# Dressing a Thioredoxin-Like Fold: A Nanobody Redesign, Mutation by Mutation

The target is a thioredoxin-like fold domain-containing protein from the Terrabacteria group. The binder is a nanobody, a single antibody domain that reaches its target mostly through three loops, CDR1 to CDR3.

Target sequence: MGLFGKKKETIQVGMSAPEVSDARVKILGPGCRKCQALEASVTRALAEMGSAEPIEHVTDYAQIAAYSVMSTPALVIDGAVVSSGTVLDVEEVKTLLRQKLQAPK

Starting binder sequence: QVQLVESGGGSVQAGGSLRLSCAASGQLSNFLILGWFRQAPGKEREGVAALFFDDGSTYYADSVKGRFTVSLDNAKNTVYLQMNSLKPEDTALYYCAAKPPTFGKRRGGGNYDYWGQGTQVTVSA

The predicted pose of the binder on its target:
Amino acid sequence: MGLFGKKKETIQVGMSAPEVSDARVKILGPGCRKCQALEASVTRALAEMGSAEPIEHVTDYAQIAAYSVMSTPALVIDGAVVSSGTVLDVEEVKTLLRQKLQAPK
Amino acid sequence: QVQLVESGGGSVQAGGSLRLSCAASGQLSNFLILGWFRQAPGKEREGVAALFFDDGSTYYADSVKGRFTVSLDNAKNTVYLQMNSLKPEDTALYYCAAKPPTFGKRRGGGNYDYWGQGTQVTVSA
């Protein structure tokens, strides 16, 4: 993708390397080891589903608090907190993603 | 910063083979994952294969498993996609893309930030 007007570089939607906002898939947490492990599981799960769906990392404490989670890391899909306080394995994440992302909108 | 360039596409008959290359201008070992994606006309882009740099493991979509193989040549800073037993359904524009680590040089949502321009693969019956 080189030319303006093509959709390539905005694979998500933005042409710029990208601050991802309003992603369907979010990980809430300050970047601890568990947060990184959850990101790895989600990344692998999306890859195993053939998806380039972006992941938004929400690290700001005030923004995390708005989700009313009891602990981090938390996984949010389409606005719903589907897990908190644990690091899901790849198959658990795939199950949740299939339920939420494959539904037509 | 980092550029990815695909090559090796072309036209083949069903049952044929092609090897795609994804050459990087920067160190591939600095990434978390390199993925191969494809998009056929009128369809959504789908991932077909991936290489995870942390443990060297690979992933393949069910539709290509057993036919496609990802490999890395560190010396050439290149990832390959060997495509065997090609079917007309494999016809698509193929892209490589790389995801840097989230907490390396970027904060927050590190994603597939680097994409190649794509290389066309056409498989005729």

Numbering is sequential along each chain, so the nanobody numbers do not follow an antibody scheme.

The site centers on target helix residues running from C35 to E48, flanked by strand residues I27 and H57 and by loops that include A17 to V20 and G50 to I55. It mixes characters. E39 and E48 carry negative charge, R44 carries positive charge, and A47, A52, P54 and I55 offer small or greasy surface. C35 belongs to a CxxC motif, which proteins of this fold often use for redox chemistry.

In the starting model, the binder's CDR2 handled the charged end of the helix: D55 formed a salt bridge with the target's R44, S57 hydrogen-bonded to R44, and Y59 lay against A47 and E48. CDR3 covered the rest, with K99 against T43, F103 against G31, Q36 and H57, and N111 against P54 and I55.

Everything here is computed, not measured: a model predicted each complex, and its confidence in the interface served as the verdict on each sequence change. Each step was compared with the incumbent, the best design up to that point.

## K99N

Introduced into this binder, K99N was predicted to be a setback for binding. K99 sits in CDR3, where its long side chain lay along the target's T43. With asparagine there, the model could not place the residue with any confidence. A likely reason is that asparagine is shorter and has no charge, so it gives up both reach and a positive group near the acidic E39. The incumbent kept its lysine.

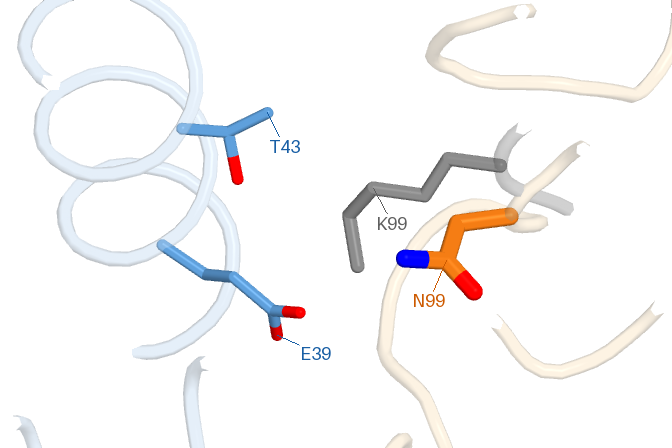
Close-up of K99N near target residues E39 and T43, with the old side chain in gray, the new one in orange and the target in blue. These views use one predicted model apiece and draw its polar contacts as dashes; the text counts only contacts that most of the models share.

## T102G

I'd call T102G a predicted winner for binding the target. T102, in CDR3, had no lasting contact with the target. As glycine, its backbone hydrogen-bonded to the target's E39. The pose shifted too: the binder's L32 now lay against E39, I33 against T43, and F103 reached I27. Glycine has no side chain, which may have let the loop come closer to the helix. T102G was carried forward into the new incumbent.

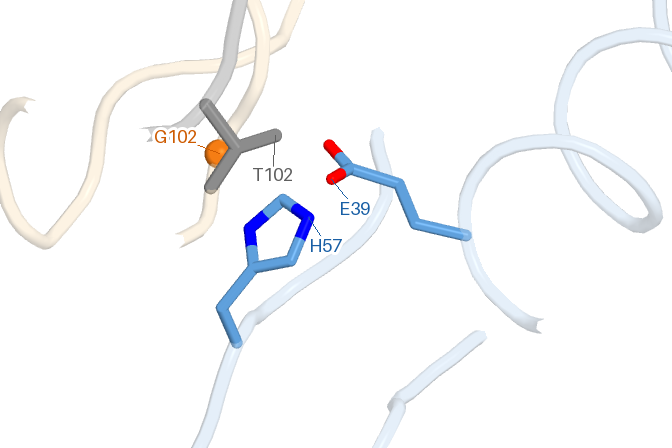
Close-up of T102G near target residues E39 and H57.

## G110A

Entry — G110A, binder against the target: a predicted regression from the incumbent. G110 is a CDR3 residue that made only light contact with the target's E39 and H57. Alanine adds just a methyl group, yet the model no longer gave a placement it trusted. Perhaps there is little spare room here, though without a reliable pose that stays a guess. The glycine remained.

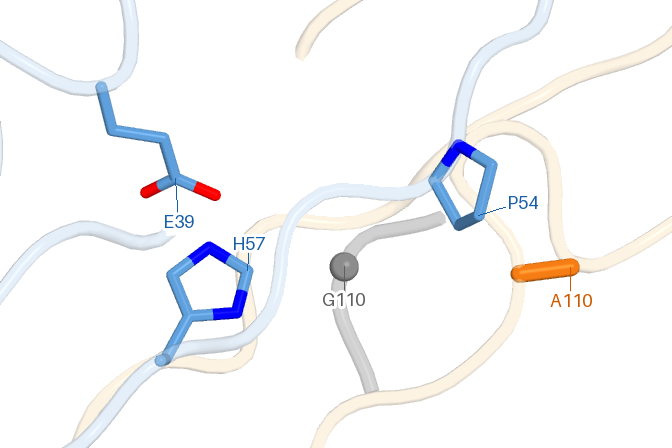
Close-up of G110A laid onto the earlier design's pose, near target residues E39, P54 and H57.

## G102K

Introduced into this binder, G102K was predicted to be a setback for binding. The incumbent's G102 used its backbone to hydrogen-bond to the target's E39. A lysine might look attractive beside a glutamate, since their charges are opposite, but no trustworthy position emerged for it. The bulk of the side chain may have cost more than its charge could return. G102 stayed.

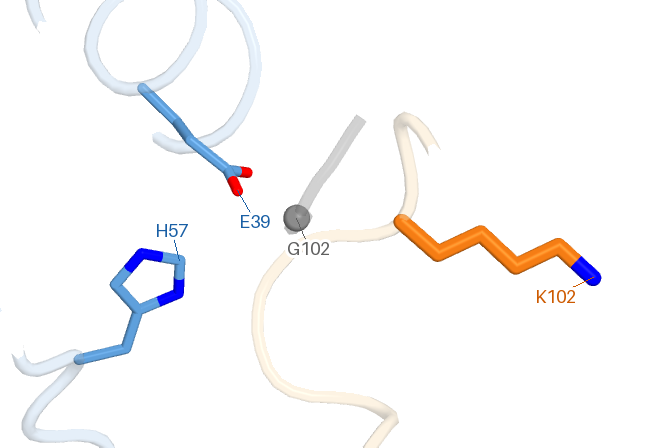
Close-up of G102K near target residues E39 and H57.

## I33V with G109S

I'd call I33V and G109S together a predicted winner for binding the target. In CDR1, V33 kept the contact with the target's T43 that I33 had made, using a slightly smaller greasy side chain. In CDR3, S109 kept the backbone hydrogen bond to H57 that G109 had made. With the listed contacts unchanged, they don't explain the gain, and the pair can't be split into separate contributions. Both mutations were carried forward.

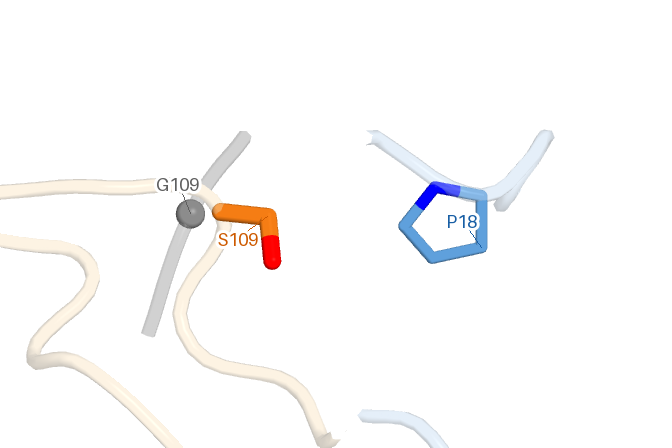
Close-up of G109S near target residue P18.

## G110S

Entry — G110S, binder against the target: a predicted regression from the incumbent. On paper, S110 did far more than G110, which had only brushed E39, I55 and H57. Its side chain hydrogen-bonded to the target's E39 and H57, and its backbone bonded to I55 and H57. G108 also gained a backbone hydrogen bond with H57, and N111 moved onto V20.

The price was paid next door. S109 lost its backbone bond to H57, and N111 lost both its packing on I55 and its side-chain hydrogen bond to I55's backbone. The extra side chain may have forced neighbors out of a better arrangement. The incumbent was unchanged.

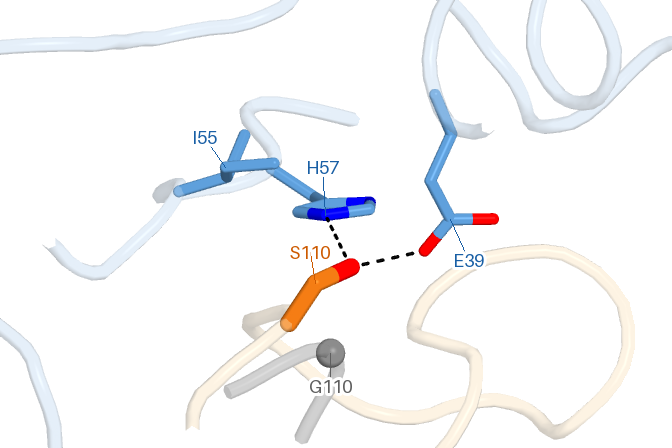
Close-up of G110S near target residues E39, I55 and H57.

## G102S

Introduced into this binder, G102S was predicted to be a large setback for binding. Serine is small and polar, so it might seem a gentle replacement beside the target's E39. Instead, the model lost confidence in the residue's placement, and the glycine's backbone hydrogen bond to E39 could no longer be relied on. Even a small side chain seems unwelcome here. G102 was retained.

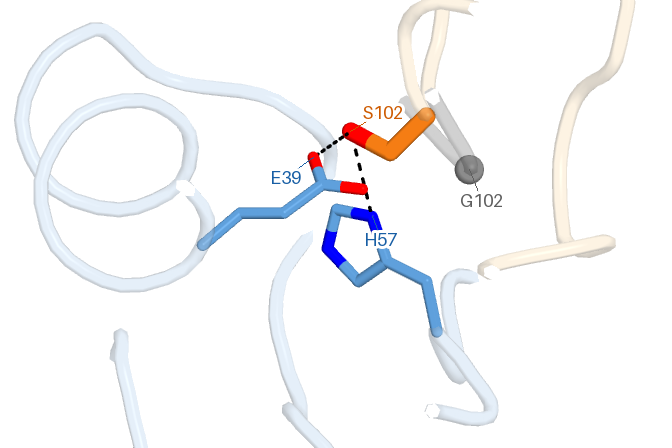
Close-up of G102S near target residues E39 and H57.

## G102T

I'd call G102T a clear predicted loser for binding the target, by a large margin. This restored the starting residue, but in a binder that now also carried V33 and S109. Again, the backbone contact with the target's E39 gave way to an uncertain pose. Threonine is bulkier than glycine and its backbone is less flexible, either of which could disturb a close approach. The incumbent held.

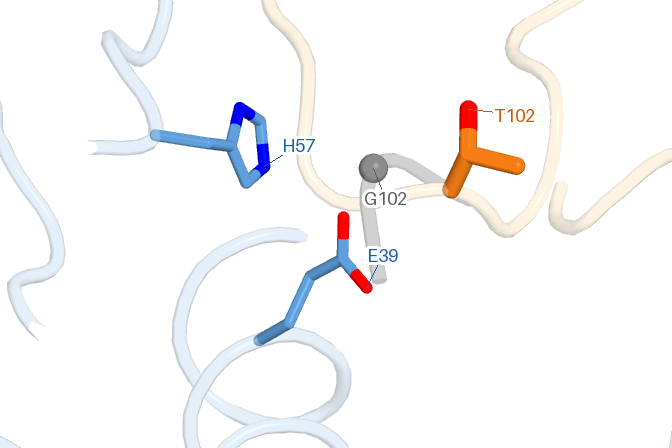
Close-up of G102T laid onto the earlier design's pose, near target residues E39 and H57.

## L32E

Entry — L32E, binder against the target: a predicted improvement on the incumbent. L32, in CDR1, had lain against the target's E39 and T43. E32 still touched T43, but it put a negative charge close to E39, which is also negative. That alone should be unfavorable. However, the binder's K99 now formed a salt bridge with E39, and a lysine between two acids could plausibly offset their repulsion. L32E was carried forward.

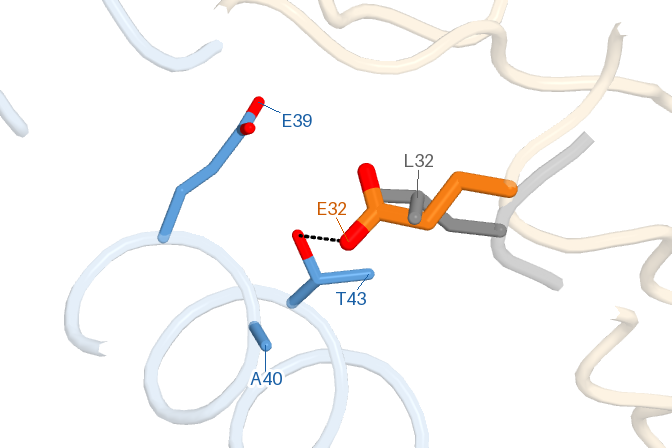
Close-up of L32E near target residues E39, A40 and T43.

## Y59H with G108S

Introduced into this binder, Y59H and G108S together were predicted to be a neutral change for binding. In CDR2, Y59 had packed on the target's A47 and E48, and its side chain had hydrogen-bonded to E48's backbone. H59 kept only the packing on E48, as might be expected of a smaller ring. G108, in CDR3, had no lasting target contact, and neither did S108. The lost contacts came at no visible net cost, and the pair leaves open whether one mutation offset the other. Neither was carried forward.

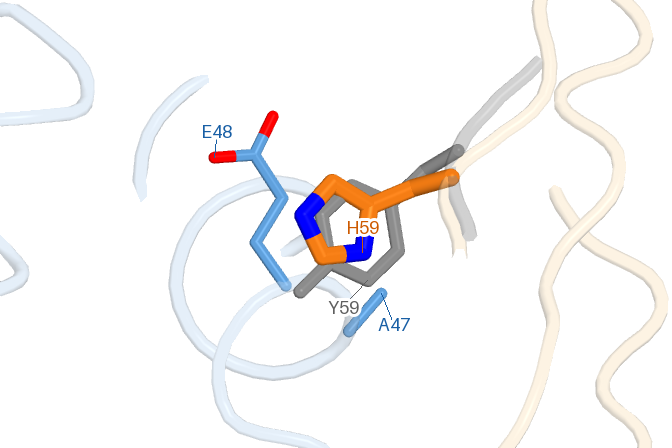
Close-up of Y59H near target residues A47 and E48.

## P101Y

I'd call P101Y a predicted loser for binding the target. P101 sits in CDR3 without a steady contact to the target, and Y101 found none either, although the pose shifted. The contacts themselves don't explain the result. One possibility is that replacing a rigid proline with a large aromatic residue changed the loop's shape. The proline stayed.

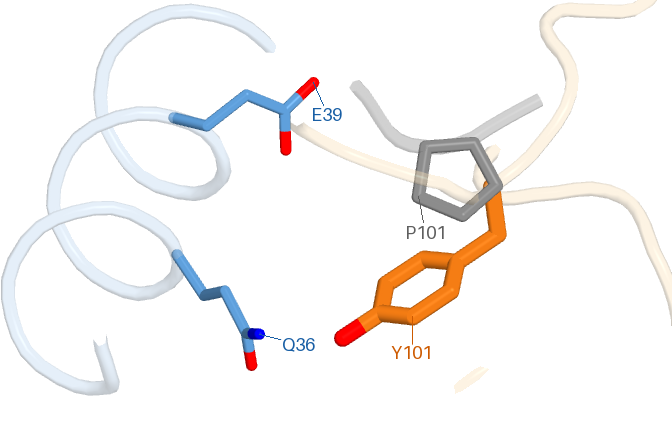
Close-up of P101Y near target residues Q36 and E39.

## G108S

Entry — G108S, binder against the target: a large predicted regression from the incumbent. On its own this time, S108 only grazed the target's E56. The pose shifted, and G102 gained a backbone hydrogen bond to H57, while N111's side chain lost its bond to the backbone of I55. The added side chain may have nudged CDR3 away from a favorable shape. G108 stayed in the incumbent.

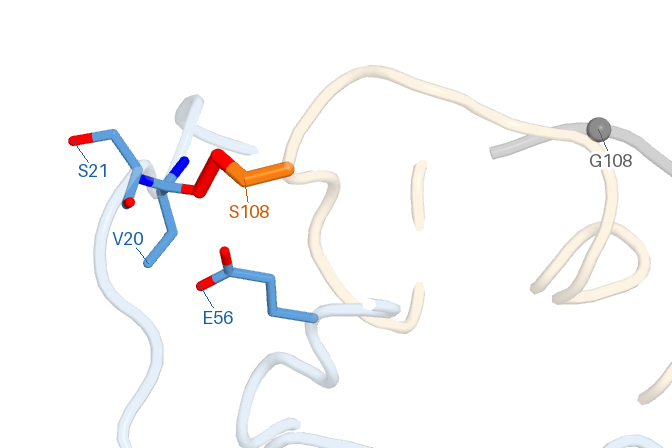
Close-up of G108S, with the old binder laid onto the new pose, near target residues V20, S21 and E56.

## Y59H with K105G

Introduced into this binder, Y59H and K105G together were predicted to be an improvement for binding. H59 gave up tyrosine's contact with the target's A47, but kept the packing on E48 and the side-chain hydrogen bond to E48's backbone. K105, in CDR3, touched nothing steadily, before or after becoming glycine. Histidine is smaller but still aromatic and polar, which may be enough to serve this spot. Still, the contacts don't show where the gain arose, and neither mutation can claim it alone. Both were carried forward.

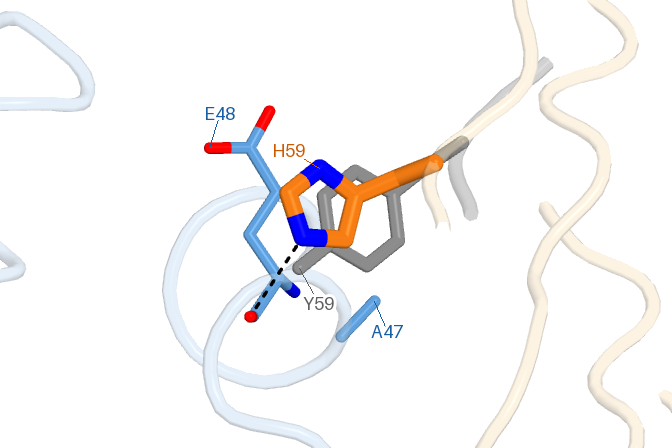
Close-up of Y59H near target residues A47 and E48.

## A50S with R107L

I'd call A50S and R107L together a clear predicted loser for binding the target, by a large margin. S50, in CDR2, touched the target's A47 as lightly as A50 had, and position 107, in CDR3, made no steady contact either way. The damage appeared elsewhere. H59 lost its hydrogen bond to E48's backbone, K99 lost its hydrogen bond to T43, and G102's backbone lost E39. F52 gained packing on T43, which probably could not replace that polar network. Which mutation caused the shift is unknown, and neither was kept.

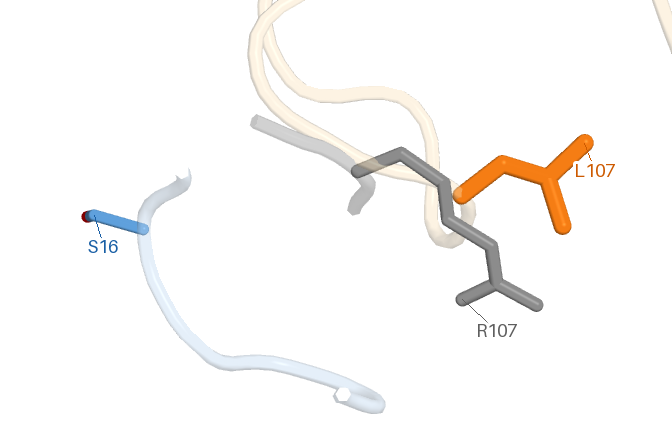
Close-up of R107L near target residue S16.

## P100G with G108S

Entry — P100G and G108S, binder against the target: a large predicted regression from the incumbent. P100, in CDR3, made no steady target contact, and nor did G100. G108 had brushed the target's A17, and S108 brushed S16 as well. Meanwhile the pose shifted and G102's backbone bond to E39 disappeared. Swapping proline for glycine may have loosened the loop, but the two effects can't be separated here. The incumbent kept P100 and G108.

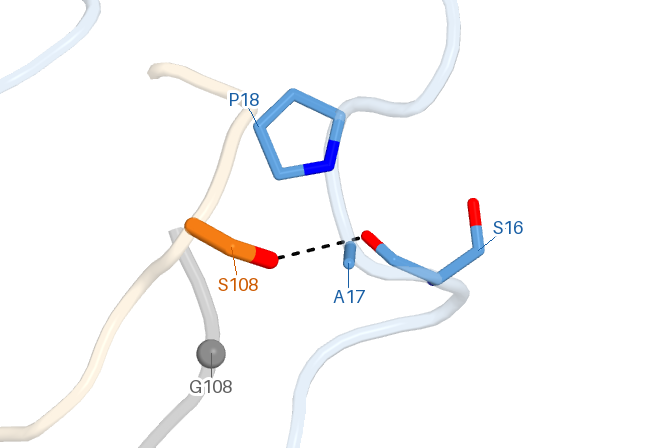
Close-up of G108S, with the old binder laid onto the new pose, near target residues S16, A17 and P18.

## F103N

Introduced into this binder, F103N was predicted to be a setback for binding. F103, in CDR3, spread its aromatic ring across the target's I27, G31, C35, Q36, E39 and H57. N103 only grazed G31, Q36 and E39, and the pose shifted. Asparagine is smaller and polar, so it probably cannot fill the same space or cover the greasy surface. The phenylalanine stayed.

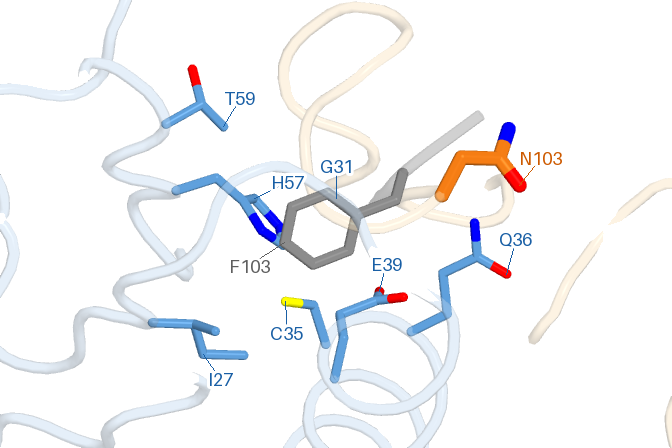
Close-up of F103N near target residues I27, G31, C35, Q36, E39, H57 and T59.

## S57W

I'd call S57W a predicted loser for binding the target. S57, in CDR2, hydrogen-bonded to the target's R44. W57 instead packed on R44 and E48, and F52 gained contact with T43. In exchange, D54 lost its salt bridge with R44, and G102's backbone lost its bond to E39. The large ring seems to have bought surface contact at the expense of polar ones. The serine remained.

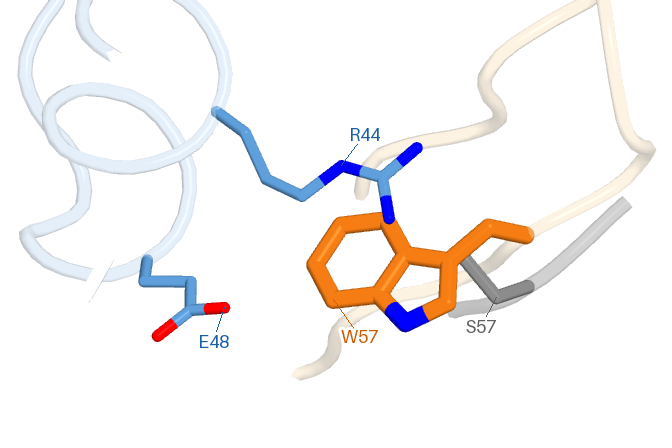
Close-up of S57W near target residues R44 and E48.

## The final design

The best design was the one reached with Y59H and K105G. It also carries T102G, I33V, G109S and L32E, and its predicted improvement over the starting binder is large.

Final binder sequence: QVQLVESGGGSVQAGGSLRLSCAASGQLSNFEVLGWFRQAPGKEREGVAALFFDDGSTHYADSVKGRFTVSLDNAKNTVYLQMNSLKPEDTALYYCAAKPPGFGGRRGSGNYDYWGQGTQVTVSA

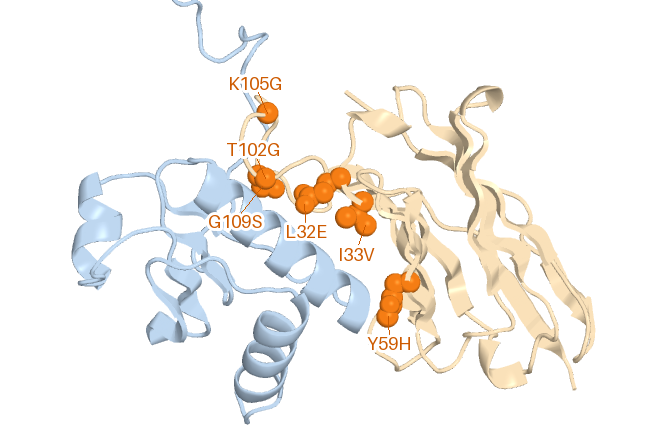
The whole final complex, with the target in pale blue, the binder in pale orange and the side chains that differ from the start shown as orange spheres.

## What this target wants from a binder

The predictions favor a CDR3 that lies close to the target's helix. Position 102 gives the clearest lesson: glycine improved on threonine, while lysine, serine and threonine all did worse when they replaced it. Its backbone bond to E39 was also missing from several of the weaker designs. Position 110 likewise favored glycine over alanine and serine, even when serine added contacts. Position 108 favored glycine over serine when tested alone, although serine was tolerated alongside Y59H.

Around that backbone, the predictions favor a long, positive side chain at 99 to meet E39 and T43, and a large aromatic one at 103 to cover the surface from I27 to H57. A glutamate at 32 was favored despite the nearby E39, perhaps because K99 sits close enough to balance the charge.

In CDR2, a small polar residue at 57 suits R44 better than a tryptophan, and leaves room for D54 and D55 to form salt bridges with the same arginine. Histidine at 59 can hold E48, but its benefit was only seen together with K105G. The gain from I33V and G109S is similarly shared. N111, against P54 and I55, looks useful in the models but was never mutated itself.

What to avoid, on these predictions, is bulk where the loop needs to come close, and the assumption that more contacts mean a better binder. Residues that don't touch the target matter too: P101Y was unfavorable without making any steady contact at all.